The starting design is a nanobody whose CDR3 lies along a strand of hydroxymethylglutaryl-CoA reductase from a Gemmatimonadota bacterium.

Target: MEIDLALTADAATIDAAGKLNLLGVFDQISAARFPARHGRLTLVLRFTGGVADAGTHELTIKLMTPSGAELVAIRGELNVSPGRGSIQTGIRVPHVINMDGLVFQEAGVHTFEILVNDRHQATLPLTIAQQGPVS

Starting design: QVQLQESGGGLVQAGGSLRLSCAASRSIPNFLSMNWYRQPPGMQRELVATIKRDGSIKYADSVKGRFTISRDRARNTVYLQMNSLKPEDTGVYYCNAEARLDNAGFSIFYWGQGTQVTVSS

Here is the predicted structure of the unmutated complex.
């Protein structure tokens, strides 16, 4: 299984037809002071594979600080079944994870490290920028 | 926001005892378990003890009979009583809390900063 889409946004939905809707895609959060609390962070992933990848997969997501500390981790099972077009185009499954109230302790490039079945599949950077007292 | 803070680490002679504490800054919403991990020098972090919401407890084989995990729900604190300490127990001890993230079976894990335990011979 591979990941062909990884991003952060203000919101995301998956409609009844399986279409992914994204609102407010970003790759940077600005904060004047630390620690900085962010209200909602929506992580959007899309998994791809062949019909042989159908079944249960362990998903682990680690949010790593620039200093290398693990701020939080998310873990669960991803159940993948052959859906519409899976025989012709393989598996293509979006997944939306909402994280509320994350607290960032430092400015800099944070990374989401995404593992499927304990194997690293993607790294998604997220920049936490400090707004200086300029002007 | 949930923050975990460990305390009670230090230097102790082999055969001695220490009691580690892990205080949560607030009640943990959708709590599932509290865990103690340790990272020996130059090695990977390993699970030491678990206490689940229903009160069930598990230990790593290397600490069974010597370590006891307990929980004070009123203080949002978990303890690790470590008796008959050996030099092999040396490492940084981390508190970890597991909570339910959503109804789809995903969990979120919060980590503490760690506390150093050094057991001299």

Structures and outcomes alike are computed by a predictive model, not measured. Numbering is sequential along each chain.

Binder S107 and F109 pair their backbones with target R75 and A73, as neighboring strands of a sheet do. Binder L101, F106 and I108 gather around target I74, while framework W111 hydrogen-bonds to target E70 and Q1 meets target V103. Each candidate is compared with the parent sequence, the best design so far.

The first candidate combines F106R and I108N. F106 rests against target L59, I74, R75, G76, E77 and H95, and I108 against target V72 and I74. Following these swaps, the binder is predicted to bind far less tightly. It has no reliable placement, perhaps because charged and polar groups suit this partly hydrophobic surface poorly, though neither swap is isolated.

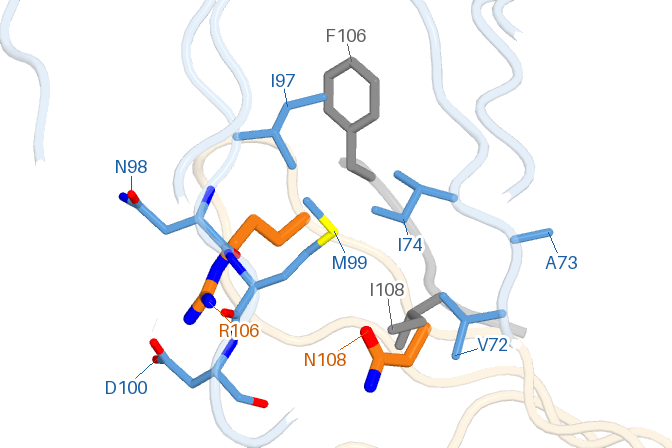
F106R and I108N laid onto the earlier pose near target V72, I74 and M99, with old side chains gray, new ones orange and target residues blue. The close-ups each come from a single predicted structure, whose polar contacts are dashed; the discussion ignores those that don't recur across predictions.

Y110F removes the hydroxyl from a CDR3 ring that grazes target V72. With this swap, the binder ends up binding better in the model. F110 brushes target L71 as well as V72, nonpolar neighbors that may prefer a plain ring, although such light contacts explain little. Y110F is carried forward.

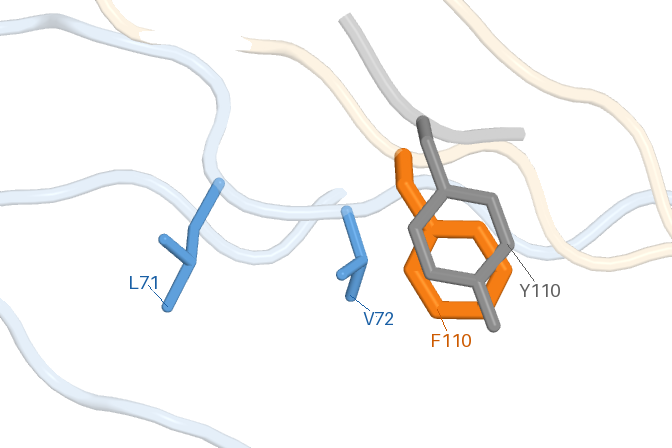
Y110F beside target L71 and V72.

F106P replaces the ring spanning target L59, I74 through E77, and H95. The variant's predicted affinity falls sharply, and no dependable pose emerges. Proline probably covers too little surface and may distort the backbone beside the strand pairing.

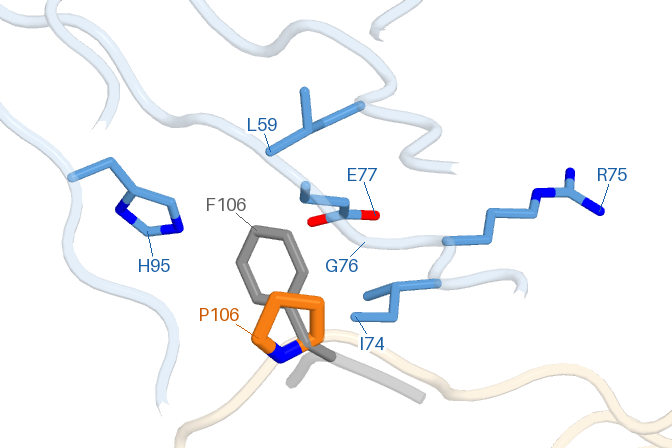
F106P with target L59, I74 through E77, and H95.

L101W enlarges a binder side chain that leans on target I74. Following this swap, the binder is expected to bind far less tightly. The model cannot place it confidently, possibly because the indole is too bulky for the space leucine fills.

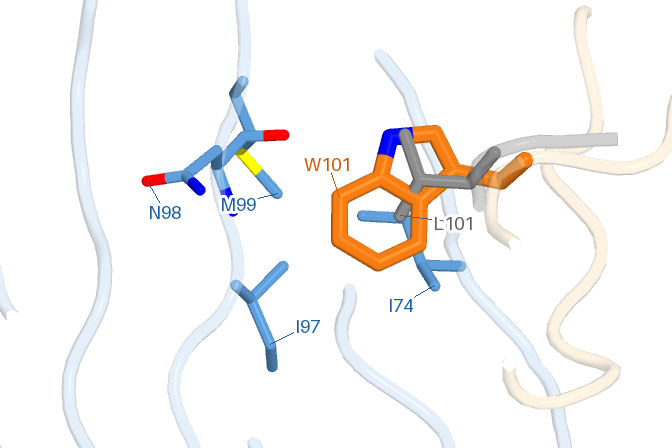
L101W near target I74, I97, N98 and M99.

D102G and F109E come together. D102 has no lasting target contact, whereas F109 lies against target A73 and R75. As for this pair, the binder ends up with much worse predicted binding and no settled pose. Glycine may loosen the loop, or glutamate may be unwelcome near target E70.

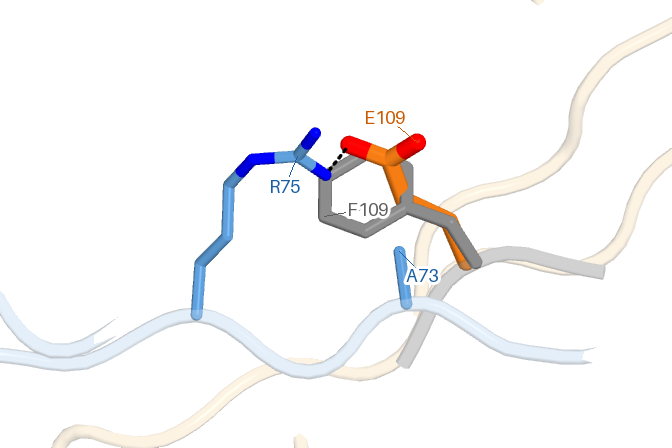
F109E beside target A73 and R75.

S56G changes a CDR2 residue without steady contact, and F109S removes the ring over target A73 and R75. This variant's predicted affinity increases. S109 keeps the backbone bond to A73, so the ring appears dispensable. Binder N103 gains a hydrogen bond to the target V96 backbone, and binder R26 approaches the like-charged target R37. The loop may seat differently, but neither swap can take sole credit. Both enter the parent sequence.

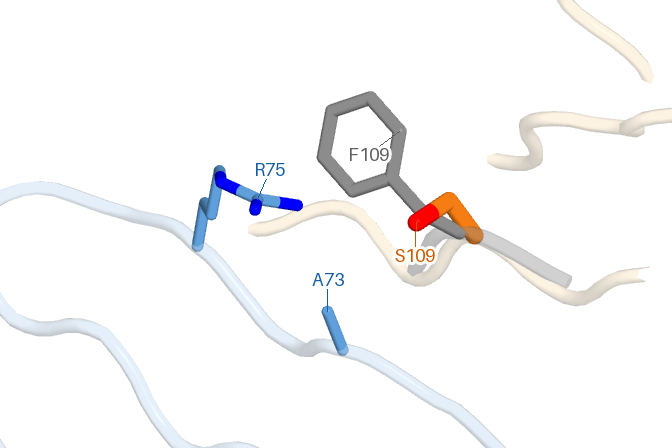
F109S beside target A73 and R75.

S107D and S109D alter the serines whose backbones pair with target R75 and A73. Following these swaps, the binder should bind far less tightly, by the model's estimate, and its placement is uncertain. Aspartate favors strands poorly, and the added charges may be repelled by target E70 and E77.

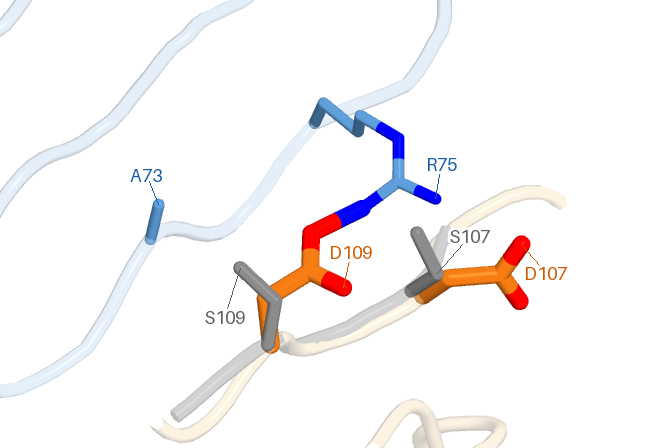
S107D and S109D opposite target R75 and A73.

S107T adds a methyl group opposite target R75, while F110Y restores the hydroxyl near target L71 and V72. Here the binder ends up binding much worse in the prediction, without a reliable pose. The reversal gives up an earlier gain, but the starting design docks with Y110, so threonine or the combination may also matter.

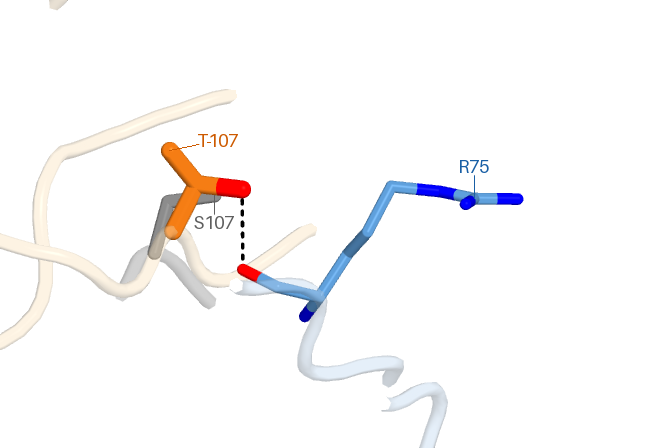
S107T beside target R75.

S109E alone changes the residue paired with target A73. The variant's computed affinity drops steeply, and no pose is well supported. Because the backbone could still pair, the side chain is the likely liability, perhaps through its charge near target E70.

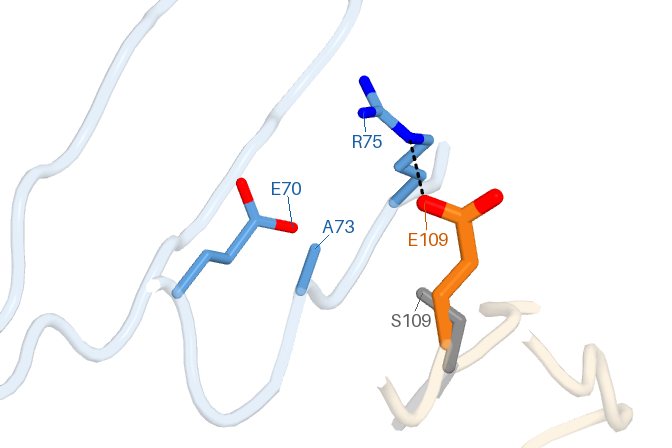
S109E with target E70, A73 and R75.

F106Y adds a hydroxyl to the ring now touching target L59, R75, G76, E77 and H95. Following this swap, the binder is predicted to bind about as tightly as the parent sequence. Y106 hydrogen-bonds to H95 and reaches target I74 and I97 but leaves R75 and E77, apparently an even trade. F106 stays.

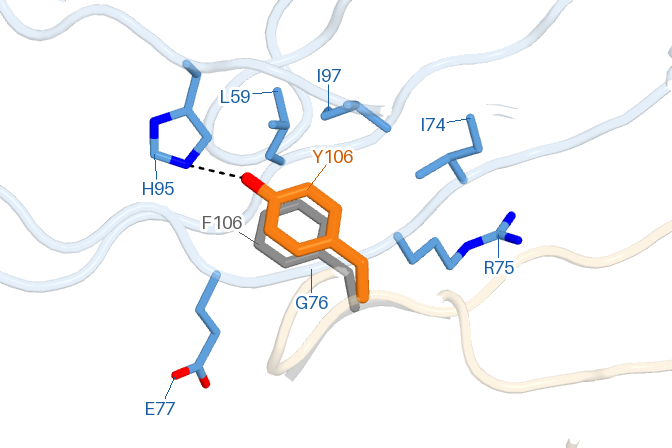
F106Y among target L59, I74 through E77, H95 and I97.

K58N removes a charge from a CDR2 position with no steady target contact. As for this swap, modelled binding ends up about as good as before. N58 also stays off the target, which probably explains the indifference, and K58 is retained.

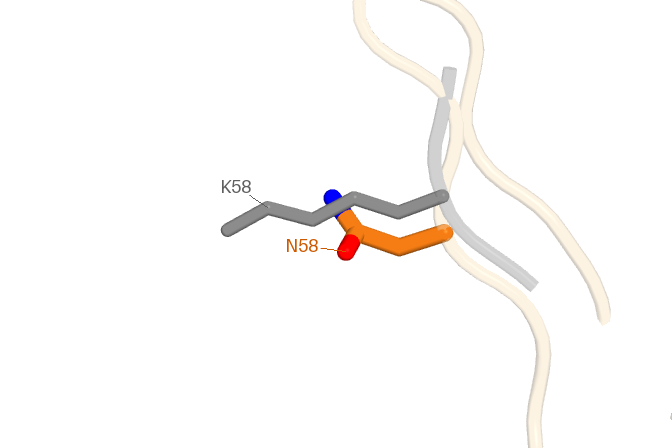
K58N, with no target residue close enough to draw.

N103S shortens the binder side chain bonded to the target V96 backbone. The variant's predicted affinity is maintained. S103 makes no steady contact, suggesting that the bond contributes little. The parent sequence is unchanged.

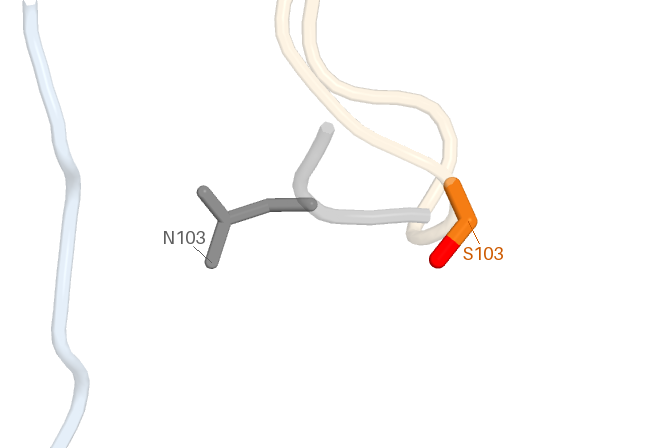
N103S, with the old binder laid onto the new pose and no target residue close enough to draw.

R26D, L101F and F106Q respectively alter the charge near target R37, the leucine on target I74 and the ring over target L59 and H95. Following these swaps, the binder is expected to bind far less tightly and cannot be placed reliably. Any benefit from the reversed charge may be outweighed by crowding at 101 or loss of the ring at 106.

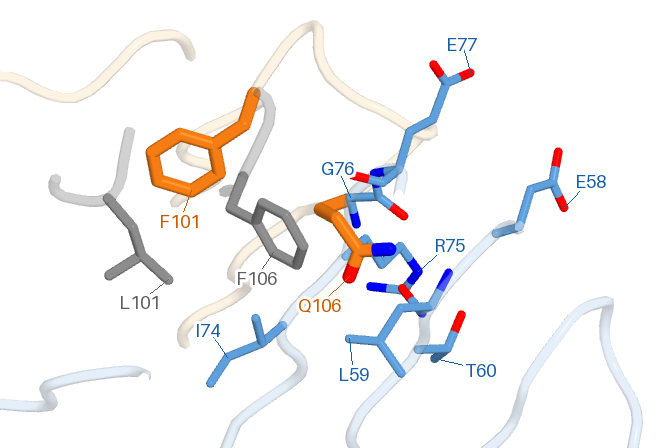
F106Q and L101F laid onto the earlier pose near target L59 and I74 through E77.

R26K keeps the positive charge near target R37, and S109N enlarges the serine paired with target A73. With these swaps, the binder ends up with much worse computed binding and an unresolved pose. Asparagine's weak strand preference could matter, but the contacts do not show which swap is responsible.

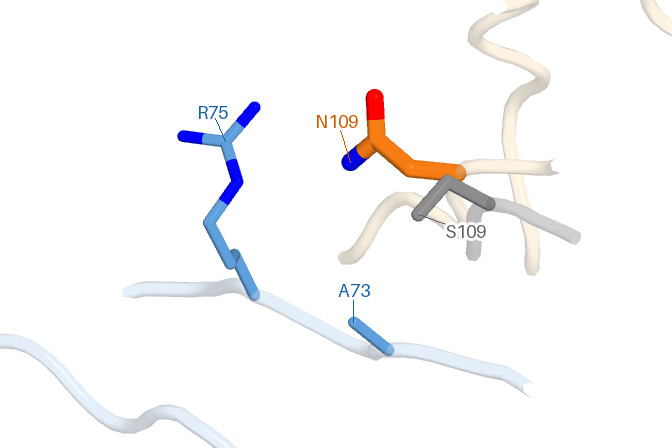
S109N beside target A73 and R75.

N30G in CDR1 and R100P in CDR3 change residues without steady contacts, and accompany F106Y at the ring over target L59, R75 through E77, and H95. This variant's predicted affinity increases. Y106 hydrogen-bonds to H95 and the E77 backbone and touches target I97, while G30 and P100 stay off the target. Since F106Y alone is neutral, the gain seems to need at least one companion, perhaps proline shaping the loop. All three are carried forward.

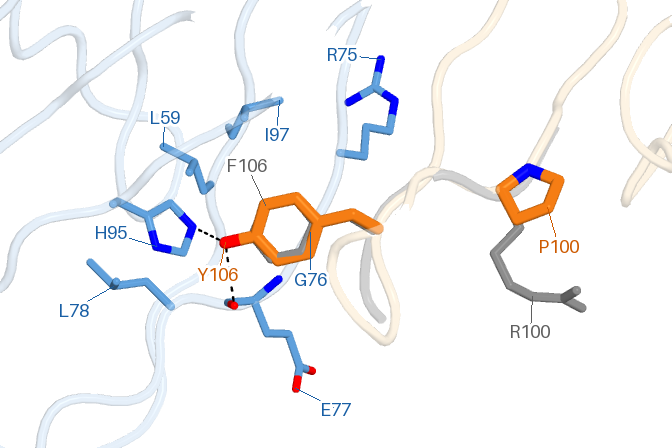
F106Y and R100P with target L59, R75 through L78, H95 and I97.

Y106F removes the hydroxyl from the residue bonded to target H95 and E77, and S109E changes the partner of target A73. Following these swaps, the binder is predicted to bind less tightly. F106 covers a similar surface but loses both hydrogen bonds. E109 keeps its backbone pairing and forms a salt bridge with target R75, yet sits near the like-charged E70. Repulsion and the lost bonds may both contribute.

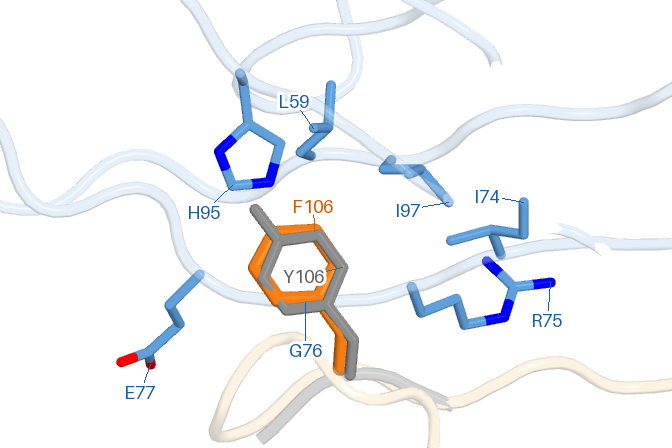
Y106F with target L59, I74 through E77, H95 and I97.

The best design carries N30G, S56G, R100P, F106Y, F109S and Y110F. It is predicted to bind far better than the start, with moderate confidence in the interface.

Final design: QVQLQESGGGLVQAGGSLRLSCAASRSIPGFLSMNWYRQPPGMQRELVATIKRDGGIKYADSVKGRFTISRDRARNTVYLQMNSLKPEDTGVYYCNAEAPLDNAGYSISFWGQGTQVTVSS

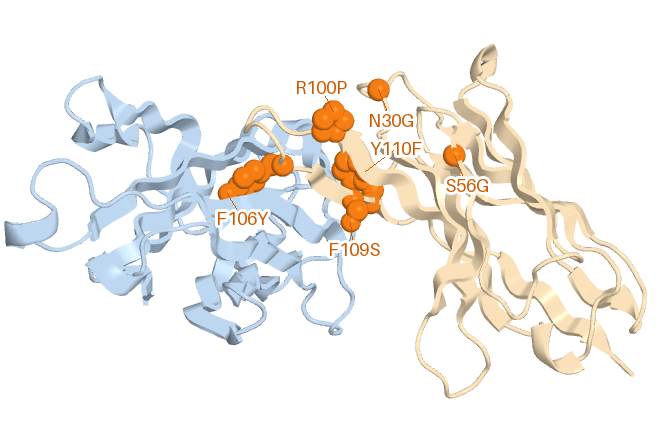
The final complex, with the target pale blue, the binder pale orange and side chains that differ from the start as orange spheres.

The predictions favor a CDR3 that pairs through binder positions 107 and 109 with target R75 and A73, with serine at both. They favor an aromatic ring at 106 over target L59 and H95, with tyrosine in the best design. Aliphatic L101 and I108 cover target I74, F110 rests on target V72, and W111 bonds to target E70. Binder positions 58 and 103 tolerate the swaps tried. The changes to avoid are proline at 106, tryptophan at 101 and glutamate at 109, even where a salt bridge is available. Losing the ring at 106 to other polar residues, making 108 polar, altering S107, or placing aspartate or asparagine at 109 also looks unfavorable, though only from combined swaps.